The target was a DUF4854 domain-containing protein from Lachnospiraceae.

Target sequence: MEDFVNSDIMQQQLETQLASLEGSGIALNLTAEDNKLIYNFTIEDADLSAALAADPSTLESSLQSQASTFESVASSLKAAVEVENPVVVVRYLDNTGAEIVAQEFAG

Starting antibody Fv, numbered sequentially along each chain: VH: QVQLVQSGSELKKPGASVKVSCKASGYTFTDYDMHWVRQAPGQGLEWMGWIDTDTGEPTYADDFKGRFVFSLDTSVSTAYLQISSLKAEDTAVYYCARDSYNKNSLDYWGQGTLVTVSS VL: DIVMTQSPLSLPVTPGEPASISCKSSQSRFAGIADLALLAWYLQKPGQSPQLLIYWGFKRFSGVPDRFSGSGSGTDFTLKISRVEAEDVGVYYCKQKRGLWAFGQGTKLEIK

The predicted pose of the binder on its target:
């Protein structure tokens, strides 16, 4: 998984995604752990982080609205990596790096 | 208590100039940028641009490049809108509005200044 | 160049009934929460200056009653009033913070 995250194809995709987020106050970092490709979204503003953590339903709704996107990534992983049963995890982190919500997506 | 108090209404002839003031109180003036918004009679809100209250650097919407000038006097916590070569279509209410620091919004508004341009 | 489009433009409502106002943007970002966080709603009551109602697309500004709520993601945003009161009359504007700070056209809420 780690080699795939560092691949030229994945890094080019990441560049496009980062460009679309520029100036929004939401940062993205991809990590790998065992069979998981992890999208780490960080809420950079402390007050917005507190508001979203106080009522996570807004982030949960946002994750649900993008489910097909991350399911497609998970489906593509099956052909791209050698690990068994690869999945995508999407995490929203507050401004300190603490997890607000997370969801797993399978192909 | 945050307040934005604007100068009074103006009646002008075409070709004249007007300077609208917006005096801020209840906060540190240079910590929040200032926007200007126009509303012609019976119309919606139209964003004109903003001024960085720390640097004094203005940014204008395309339709407001030219005759419209934003300025500041930070010693009296005041923003200004100057309109030169006034035209009849400049007749509107002009609002100042404070840029929220991290709320991505215009959180406090002045009461508006009516500028009427009539022959 | 972001265009904000509101619907409906005119909204007659019976007091005590719910109301819903739609705002759509012409573009979205990779994370829909980024688009929502840039959105605000304003109310201009008759004869008054505009006032902030909702920021970050979902958070009520100080003094705004809890019958107002905001939601959305990506390009689609909604302001809801659970029970309309006579004091809610006015024109509602959405606006997203982008490089050009464009307002929607407004939705005039009226009591019928």
């Amino acid at each position: 998984m780690e080699d795939f995250v560092n691949s030229d194809i994945m890094q080019q995709q990441l560049e496009t995604q980062l460009a679309s987020l520029e100036g929004s106050g939401i940062a993205l970092n991809l990590t790998a752990e065992d069979n998981k490709l992890i999208y780490n979204f960080t809420i950079e503003d402390a007050d917005l982080s507190a508001a979203l953590a106080a009522d996570p339903s807004t982030l949960e709704s946002s994750l649900q609205s993008q489910a097909s996107t991350f399911e497609s990534v998970a489906s593509s992983l099956k052909a791209a990596v050698e690990v068994e049963n690869p999945v995508v995890v999407v995490r929203y982190l507050d401004n300190t790096g603490a997890e607000i919500v997370a969801q797993e997506f399978a192909g | 208590q945050v307040q934005l108090v604007q100068s009074g209404s103006e009646l002008k002839k075409p070709g004249a100039s007007v300077k609208v003031s917006c005096k801020a109180s209840g906060y540190t003036f240079t910590d929040y940028d200032m926007h200007w918004v126009r509303q012609a009679p019976g119309q919606g809100l139209e964003w004109m641009g903003w001024i960085d209250t720390d640097t004094g650097e203005p940014t204008y919407a395309d339709d407001f490049k030219g005759r419209f000038v934003f300025s500041l006097d930070t010693s009296v916590s005041t923003a200004y809108l100057q309109i030169s070569s006034l035209k009849a279509e400049d007749t509107a209410v002009y609002y100042c509005a404070r840029d929220s620091y991290n709320k991505n919004s215009l959180d406090y508004w002045g009461q508006g200044t009516l500028v009427t341009v009539s022959s | 160049d972001i265009v904000m489009t509101q619907s409906p433009l005119s909204l007659p409502v019976t007091p005590g009934e719910p109301a819903s106002i739609s705002c759509k943007s012409s573009q979205s970002r990779f994370a829909g929460i980024a688009d929502l966080a840039l959105l605000a709603w304003y109310l201009q009551k008759p004869g008054q200056s505009p006032q902030l109602l909702i920021y970050w697309g979902f958070k009520r500004f100080s003094g705004v009653p809890d019958r107002f709520s905001g939601s959305g993601s990506g390009t689609d945003f909604t302001l809801k009033i659970s029970r309309v009161e006579a004091e809610d009359v006015g024109v509602y504007y959405c606006k997203q913070k982008r490089g050009l700070w464009a307002f929607g056209q407004g939705t005039k809420l009226e009591i019928k």

All structures and binding outcomes here were computed, and none was tested by experiment.

In trial 1, predicted binding by the VL R98→Y variant far surpassed that of the starting design. Neither the arginine nor the tyrosine at this CDR-L3 position kept a steady contact with the target, so the contacts did not explain the gain. The variant became the template, the design on which further mutations were made.

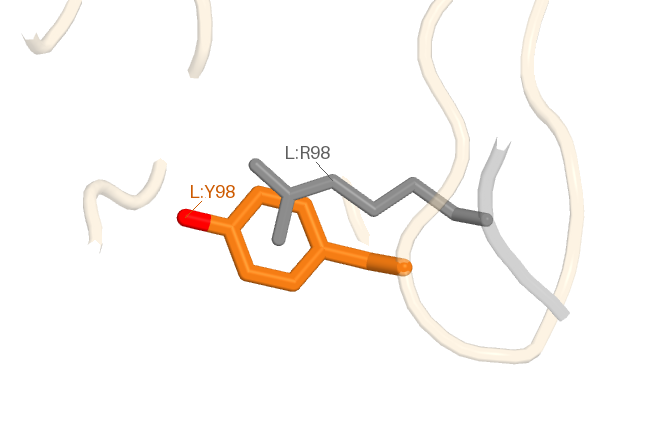
VL R98→Y is shown with the old side chain in gray and the new in orange, with no target residue (blue in close-ups) near enough to draw. Each close-up shows one of several predicted models, with close polar atoms joined by dashes; the text goes by what most predictions agree on, which may be fewer bonds.

In trial 2, the computed effect of VL F30→H/A37→G on binding was strongly negative. In CDR-L1, F30 had nestled among target Q17, L28, Y39, F41 and F70, its backbone hydrogen-bonded to target S20 and Q66. Histidine kept only the Q66 bond, and glycine gave up alanine's faint contact with target L48. Emptying that largely hydrophobic pocket seemed the likelier cause, although this trial could not separate the mutations.

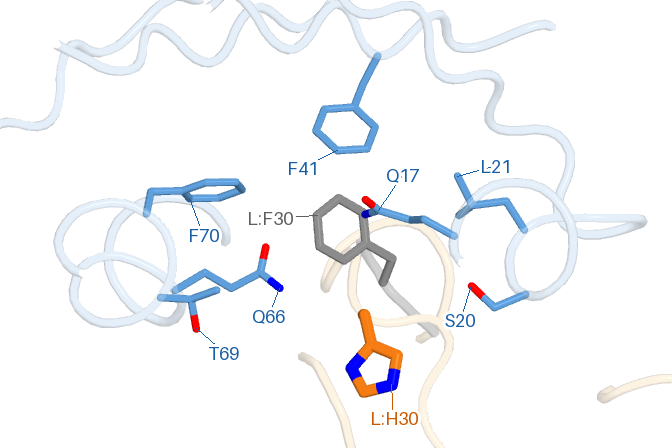
VL F30→H is shown with target Q17, S20, L21, F41, Q66, T69 and F70.

The VL A31→N variant of trial 3 showed poorer predicted binding. Asparagine preserved this CDR-L1 position's contact with target F41 and added packing and a hydrogen bond with target Y92. However, the backbones of VL G32 and I33 lost their bonds to target Q66 and S62, respectively. Fitting the larger, polar side chain may have cost the loop more than the new bond returned.

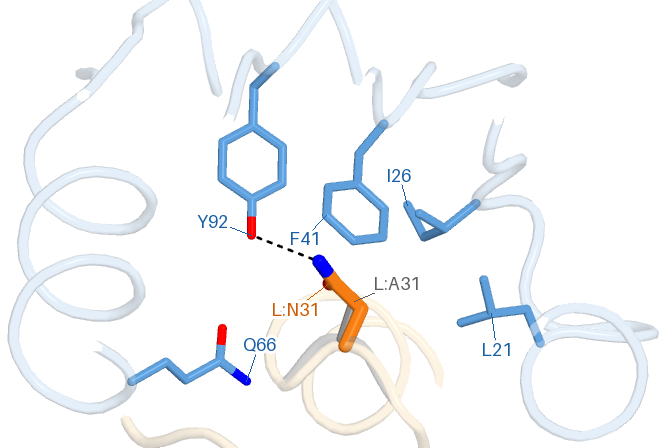
VL A31→N is shown with target L21, I26, F41, Q66 and Y92.

In trial 4, VL F30→W/A37→M greatly weakened modeled binding. Tryptophan reached the same pocket residues as phenylalanine but lost the backbone bond to target S20, while methionine spread across target S24, I26, L48 and L52. VL A34 came away from target I26, and VH N102 lost its bond to target D47. The added bulk may have displaced other parts of the interface, but neither mutation could be blamed alone.

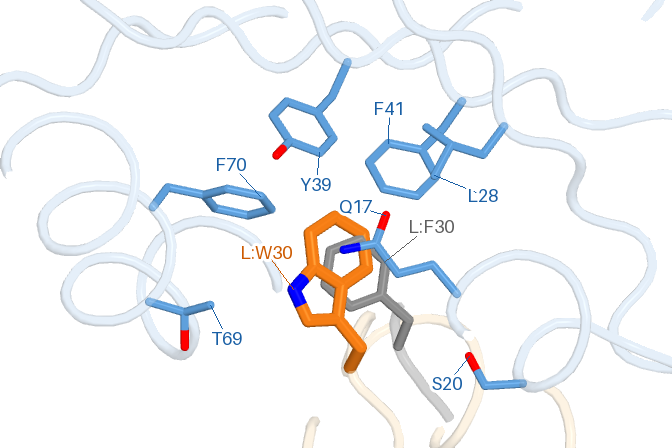
VL F30→W is shown with target Q17, S20, L28, Y39, F41, T69 and F70.

When VL A37→I was introduced in trial 5, the predicted verdict for binding was essentially no change. Alanine had only grazed target L48, whereas isoleucine rested against both I26 and L48 of the target. VL A34 meanwhile lost its contact with target I26, which suggested that one nonpolar contact had been traded for another. The template kept its alanine.

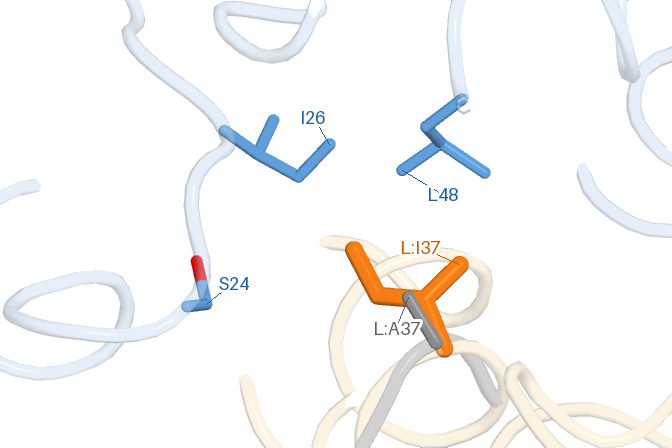
VL A37→I is shown with target S24, I26 and L48.

Trial 6 predicted that if VL F30→L were made, binding would probably be compromised. Leucine still met target Q17, Y39, F41 and F70, but it did not reach target L28, and the backbone bond to target S20 disappeared. Hydrophobicity alone appeared insufficient, perhaps because a branched side chain filled this aromatic-lined pocket less fully than a flat phenyl ring.

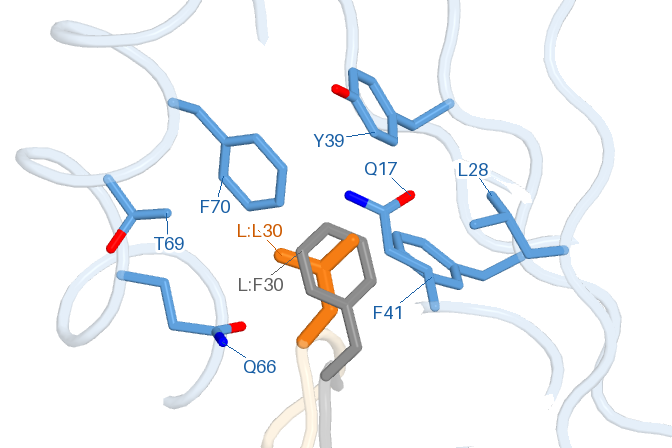
VL F30→L is shown with target Q17, L28, Y39, F41, Q66, T69 and F70.

In trial 7, computed binding by the VL L36→E variant trailed far behind that of the template. This CDR-L1 leucine had only brushed target T58, yet with glutamate the antibody could not be placed reliably on the target. So slight a contact did not account for the loss. One possibility was that leucine supported the loop's shape in a way a charged residue could not.

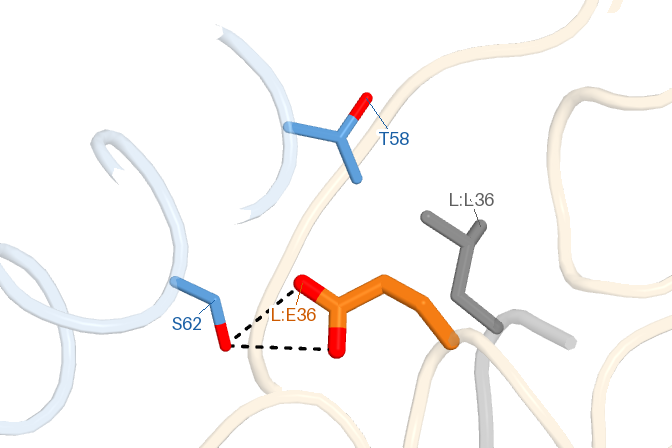
VL L36→E is shown with target T58 and S62.

In trial 8, the predicted effect of VL A34→G on binding was sharply negative. The alanine methyl in CDR-L1 had lain against target I26, while glycine merely skimmed target S24 and I26. VH N102 also lost its hydrogen bonds to target D45 and D47. Glycine both removes a nonpolar group and frees the backbone, so a looser loop may have unsettled the wider interface.

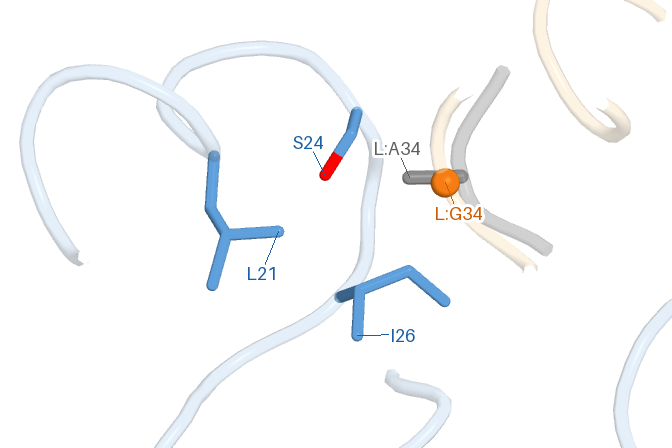
VL A34→G is shown with target L21, S24 and I26.

The VL R29→H variant of trial 9 showed roughly unchanged binding in the prediction. The CDR-L1 arginine had leaned on target S20 and bonded to its backbone, whereas histidine made only glancing contact with target S20, L21 and S24. A bond from VL S73 to target S65 also vanished. These interactions apparently contributed little, and the template stayed as it was.

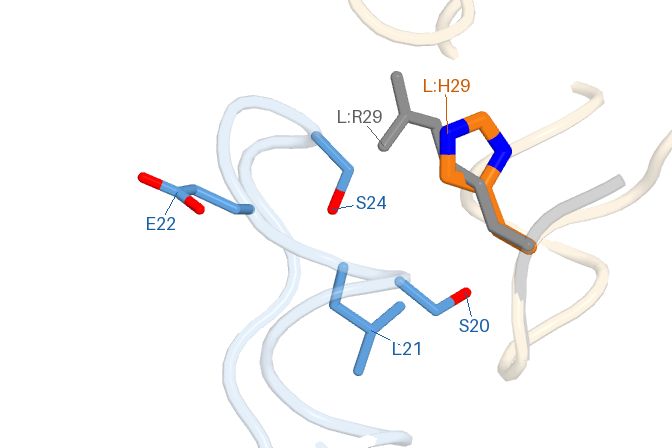
VL R29→H is shown with target S20, L21, E22 and S24.

In trial 10, VL A34→P weakened predicted binding. The antibody shifted on the target, and proline met target L59 and Y92 instead of I26. VH Y101 and N104 picked up contacts with target G23 and S24, respectively, but VH N102 lost its bonds to target D45 and D47. Together with the glycine result, this suggested that the loop suited alanine's backbone geometry better than a freer or a more constrained one.

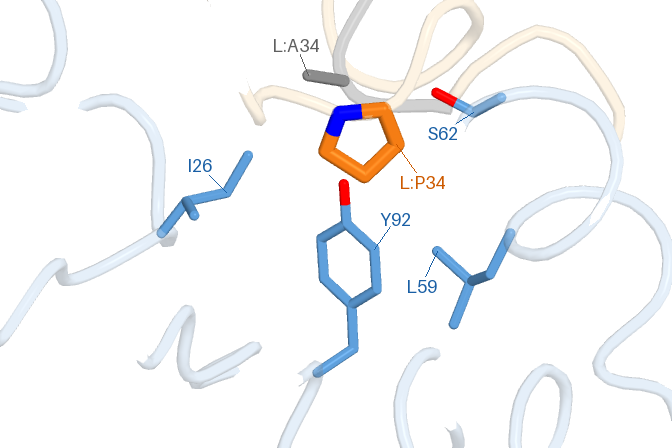
VL A34→P is shown with target I26, L59, S62 and Y92, the old binder laid onto the new pose.

When VL F30→H was introduced alone in trial 11, the computed verdict for binding was severe impairment. Phenylalanine's pocket packing and backbone bonds gave way to faint contacts with target Q17 and Q66, and VL W56 parted from target A51. Histidine was thus damaging even without the glycine of trial 2, probably because its smaller, more polar ring matched the hydrophobic pocket poorly.

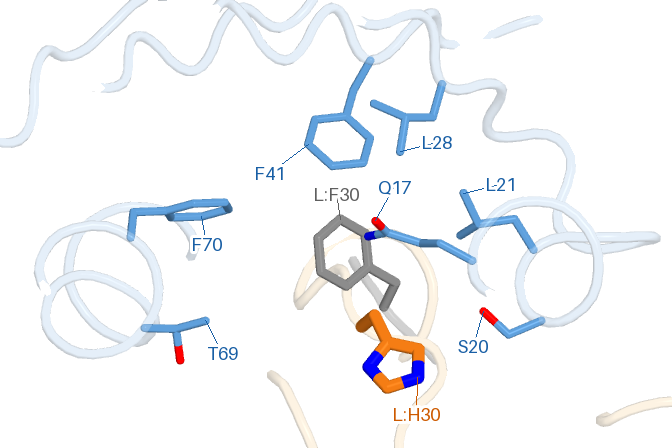
VL F30→H is shown with target Q17, S20, L21, L28, F41, T69 and F70.

Trial 12 predicted that if VH N102→L/VL F30→A were made, binding would probably be badly compromised. In CDR-H3, leucine stayed against target D45 but could not reproduce asparagine's hydrogen bonds to target D45 and D47. Alanine vacated the phenylalanine pocket and scarcely reached target S20. The loss was consistent with the other VL F30 replacements, although each mutation's share remained unknown.

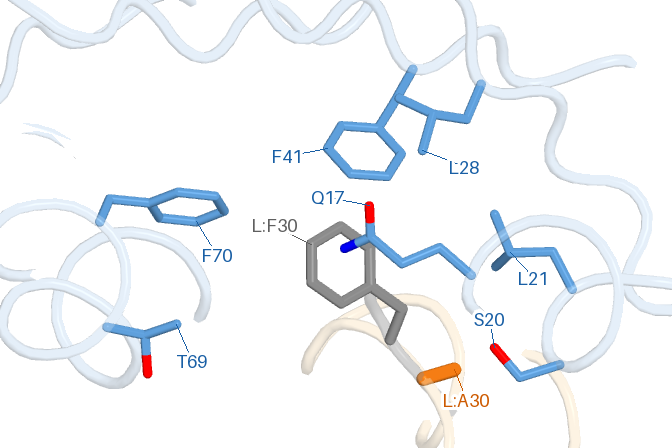
VL F30→A is shown with target Q17, S20, L21, L28, F41, T69 and F70.

In trial 13, modeled binding by the VL G32→S variant surpassed that of the template. This CDR-L1 glycine had offered only a backbone bond to target Q66. Serine retained it, packed against the same residue and hydrogen-bonded to target S65, which lost its bond to VL S73. A small hydroxyl side chain seemed well suited to this polar stretch of target helix, and the mutation joined the template.

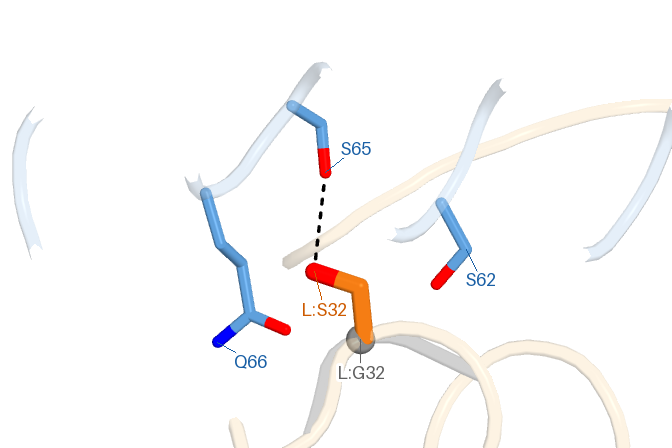
VL G32→S is shown with target S62, S65 and Q66.

In trial 14, the expected effect of VL W56→M on binding was strongly negative. The CDR-L2 tryptophan had covered target D47, L48 and A51, and with methionine no dependable arrangement of the complex emerged. The broad, rigid indole plausibly braced the antibody against this helix in a way that a slender, flexible side chain could not.

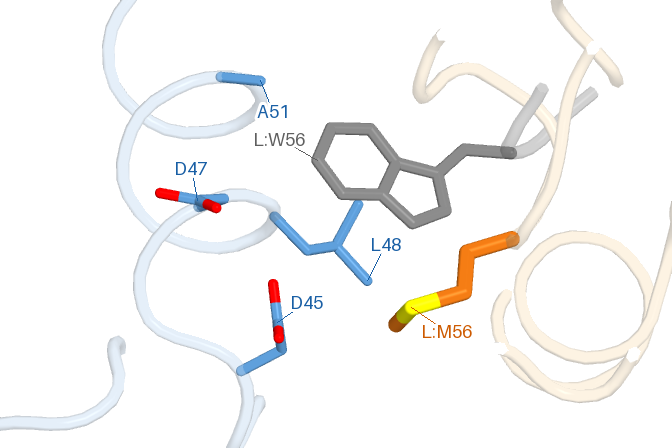
VL W56→M is shown with target D45, D47, L48 and A51.

The VH N102→D variant of trial 15 showed poorer computed binding. Asparagine had hydrogen-bonded to target D45 and D47. Aspartate, similar in shape but lacking the amide donor, lost those bonds and put a negative charge near target D47. Repulsion and the missing bonds were the likely causes.

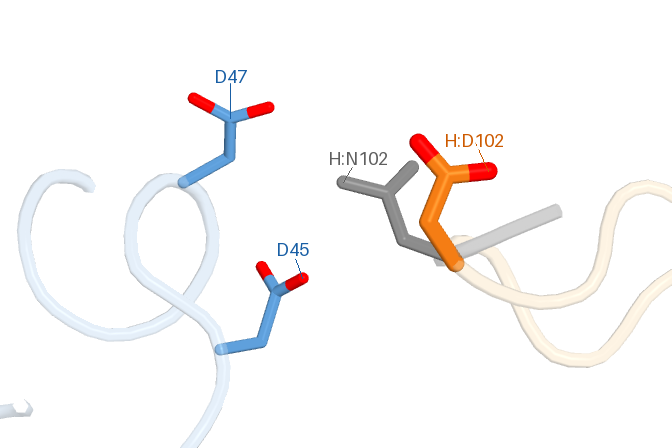
VH N102→D is shown with target D45 and D47.

In trial 16, VH N104→H/VL A37→I improved predicted binding. In CDR-H3, asparagine had made no lasting target contact, whereas histidine bonded to the backbone of target S24. Isoleucine again settled against target I26 and L48, while VL I33 and A34 lost contact with target L52 and I26, respectively. Isoleucine alone had been neutral on an earlier template, which pointed to histidine or the combination, but histidine was never tried alone. Both mutations were kept.

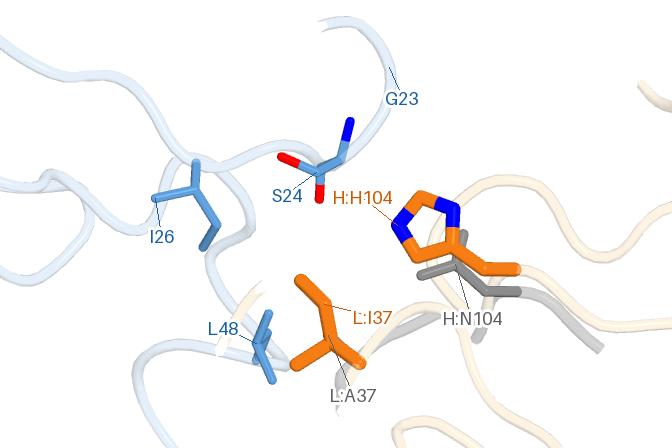
VH N104→H/VL A37→I is shown with target G23, S24, I26 and L48.

That variant was the best overall, carrying VH N104→H and VL G32→S/A37→I/R98→Y. Its predicted binding was far better than that of the starting design, and its interface was modeled with confidence.

Final design: VH: QVQLVQSGSELKKPGASVKVSCKASGYTFTDYDMHWVRQAPGQGLEWMGWIDTDTGEPTYADDFKGRFVFSLDTSVSTAYLQISSLKAEDTAVYYCARDSYNKHSLDYWGQGTLVTVSS VL: DIVMTQSPLSLPVTPGEPASISCKSSQSRFASIADLILLAWYLQKPGQSPQLLIYWGFKRFSGVPDRFSGSGSGTDFTLKISRVEAEDVGVYYCKQKYGLWAFGQGTKLEIK

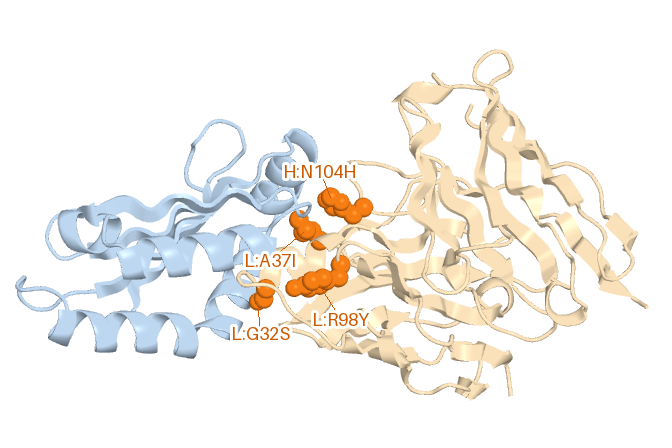
The whole final complex is shown with the target in pale blue, the binder in pale orange and the side chains that differ from the start as orange spheres.

The predictions favored an interface carried mainly by CDR-L1, with phenylalanine at VL 30 in the pocket formed by target Q17, L28, Y39, F41 and F70. Around it they preferred alanine at VL 31 and 34, leucine at VL 36, and serine at VL 32 facing target S62, S65 and Q66. Tryptophan at VL 56 suited the helix around target L48, and a neutral hydrogen-bond donor, asparagine, suited VH 102 beside target D45 and D47. VH H104 and VL I37 were favored as a pair, and tyrosine at VL 98 for reasons the contacts did not reveal. VL I33 and F58 supplied further nonpolar packing but were never varied, while VL 29 tolerated histidine.

The predictions argued against smaller or more polar residues at VL 30, asparagine at VL 31, glycine or proline at VL 34, methionine at VL 56, and negative charge at VL 36 or VH 102. They also disfavored the bulky VL F30→W/A37→M pair, whose extra contacts came at the expense of existing hydrogen bonds.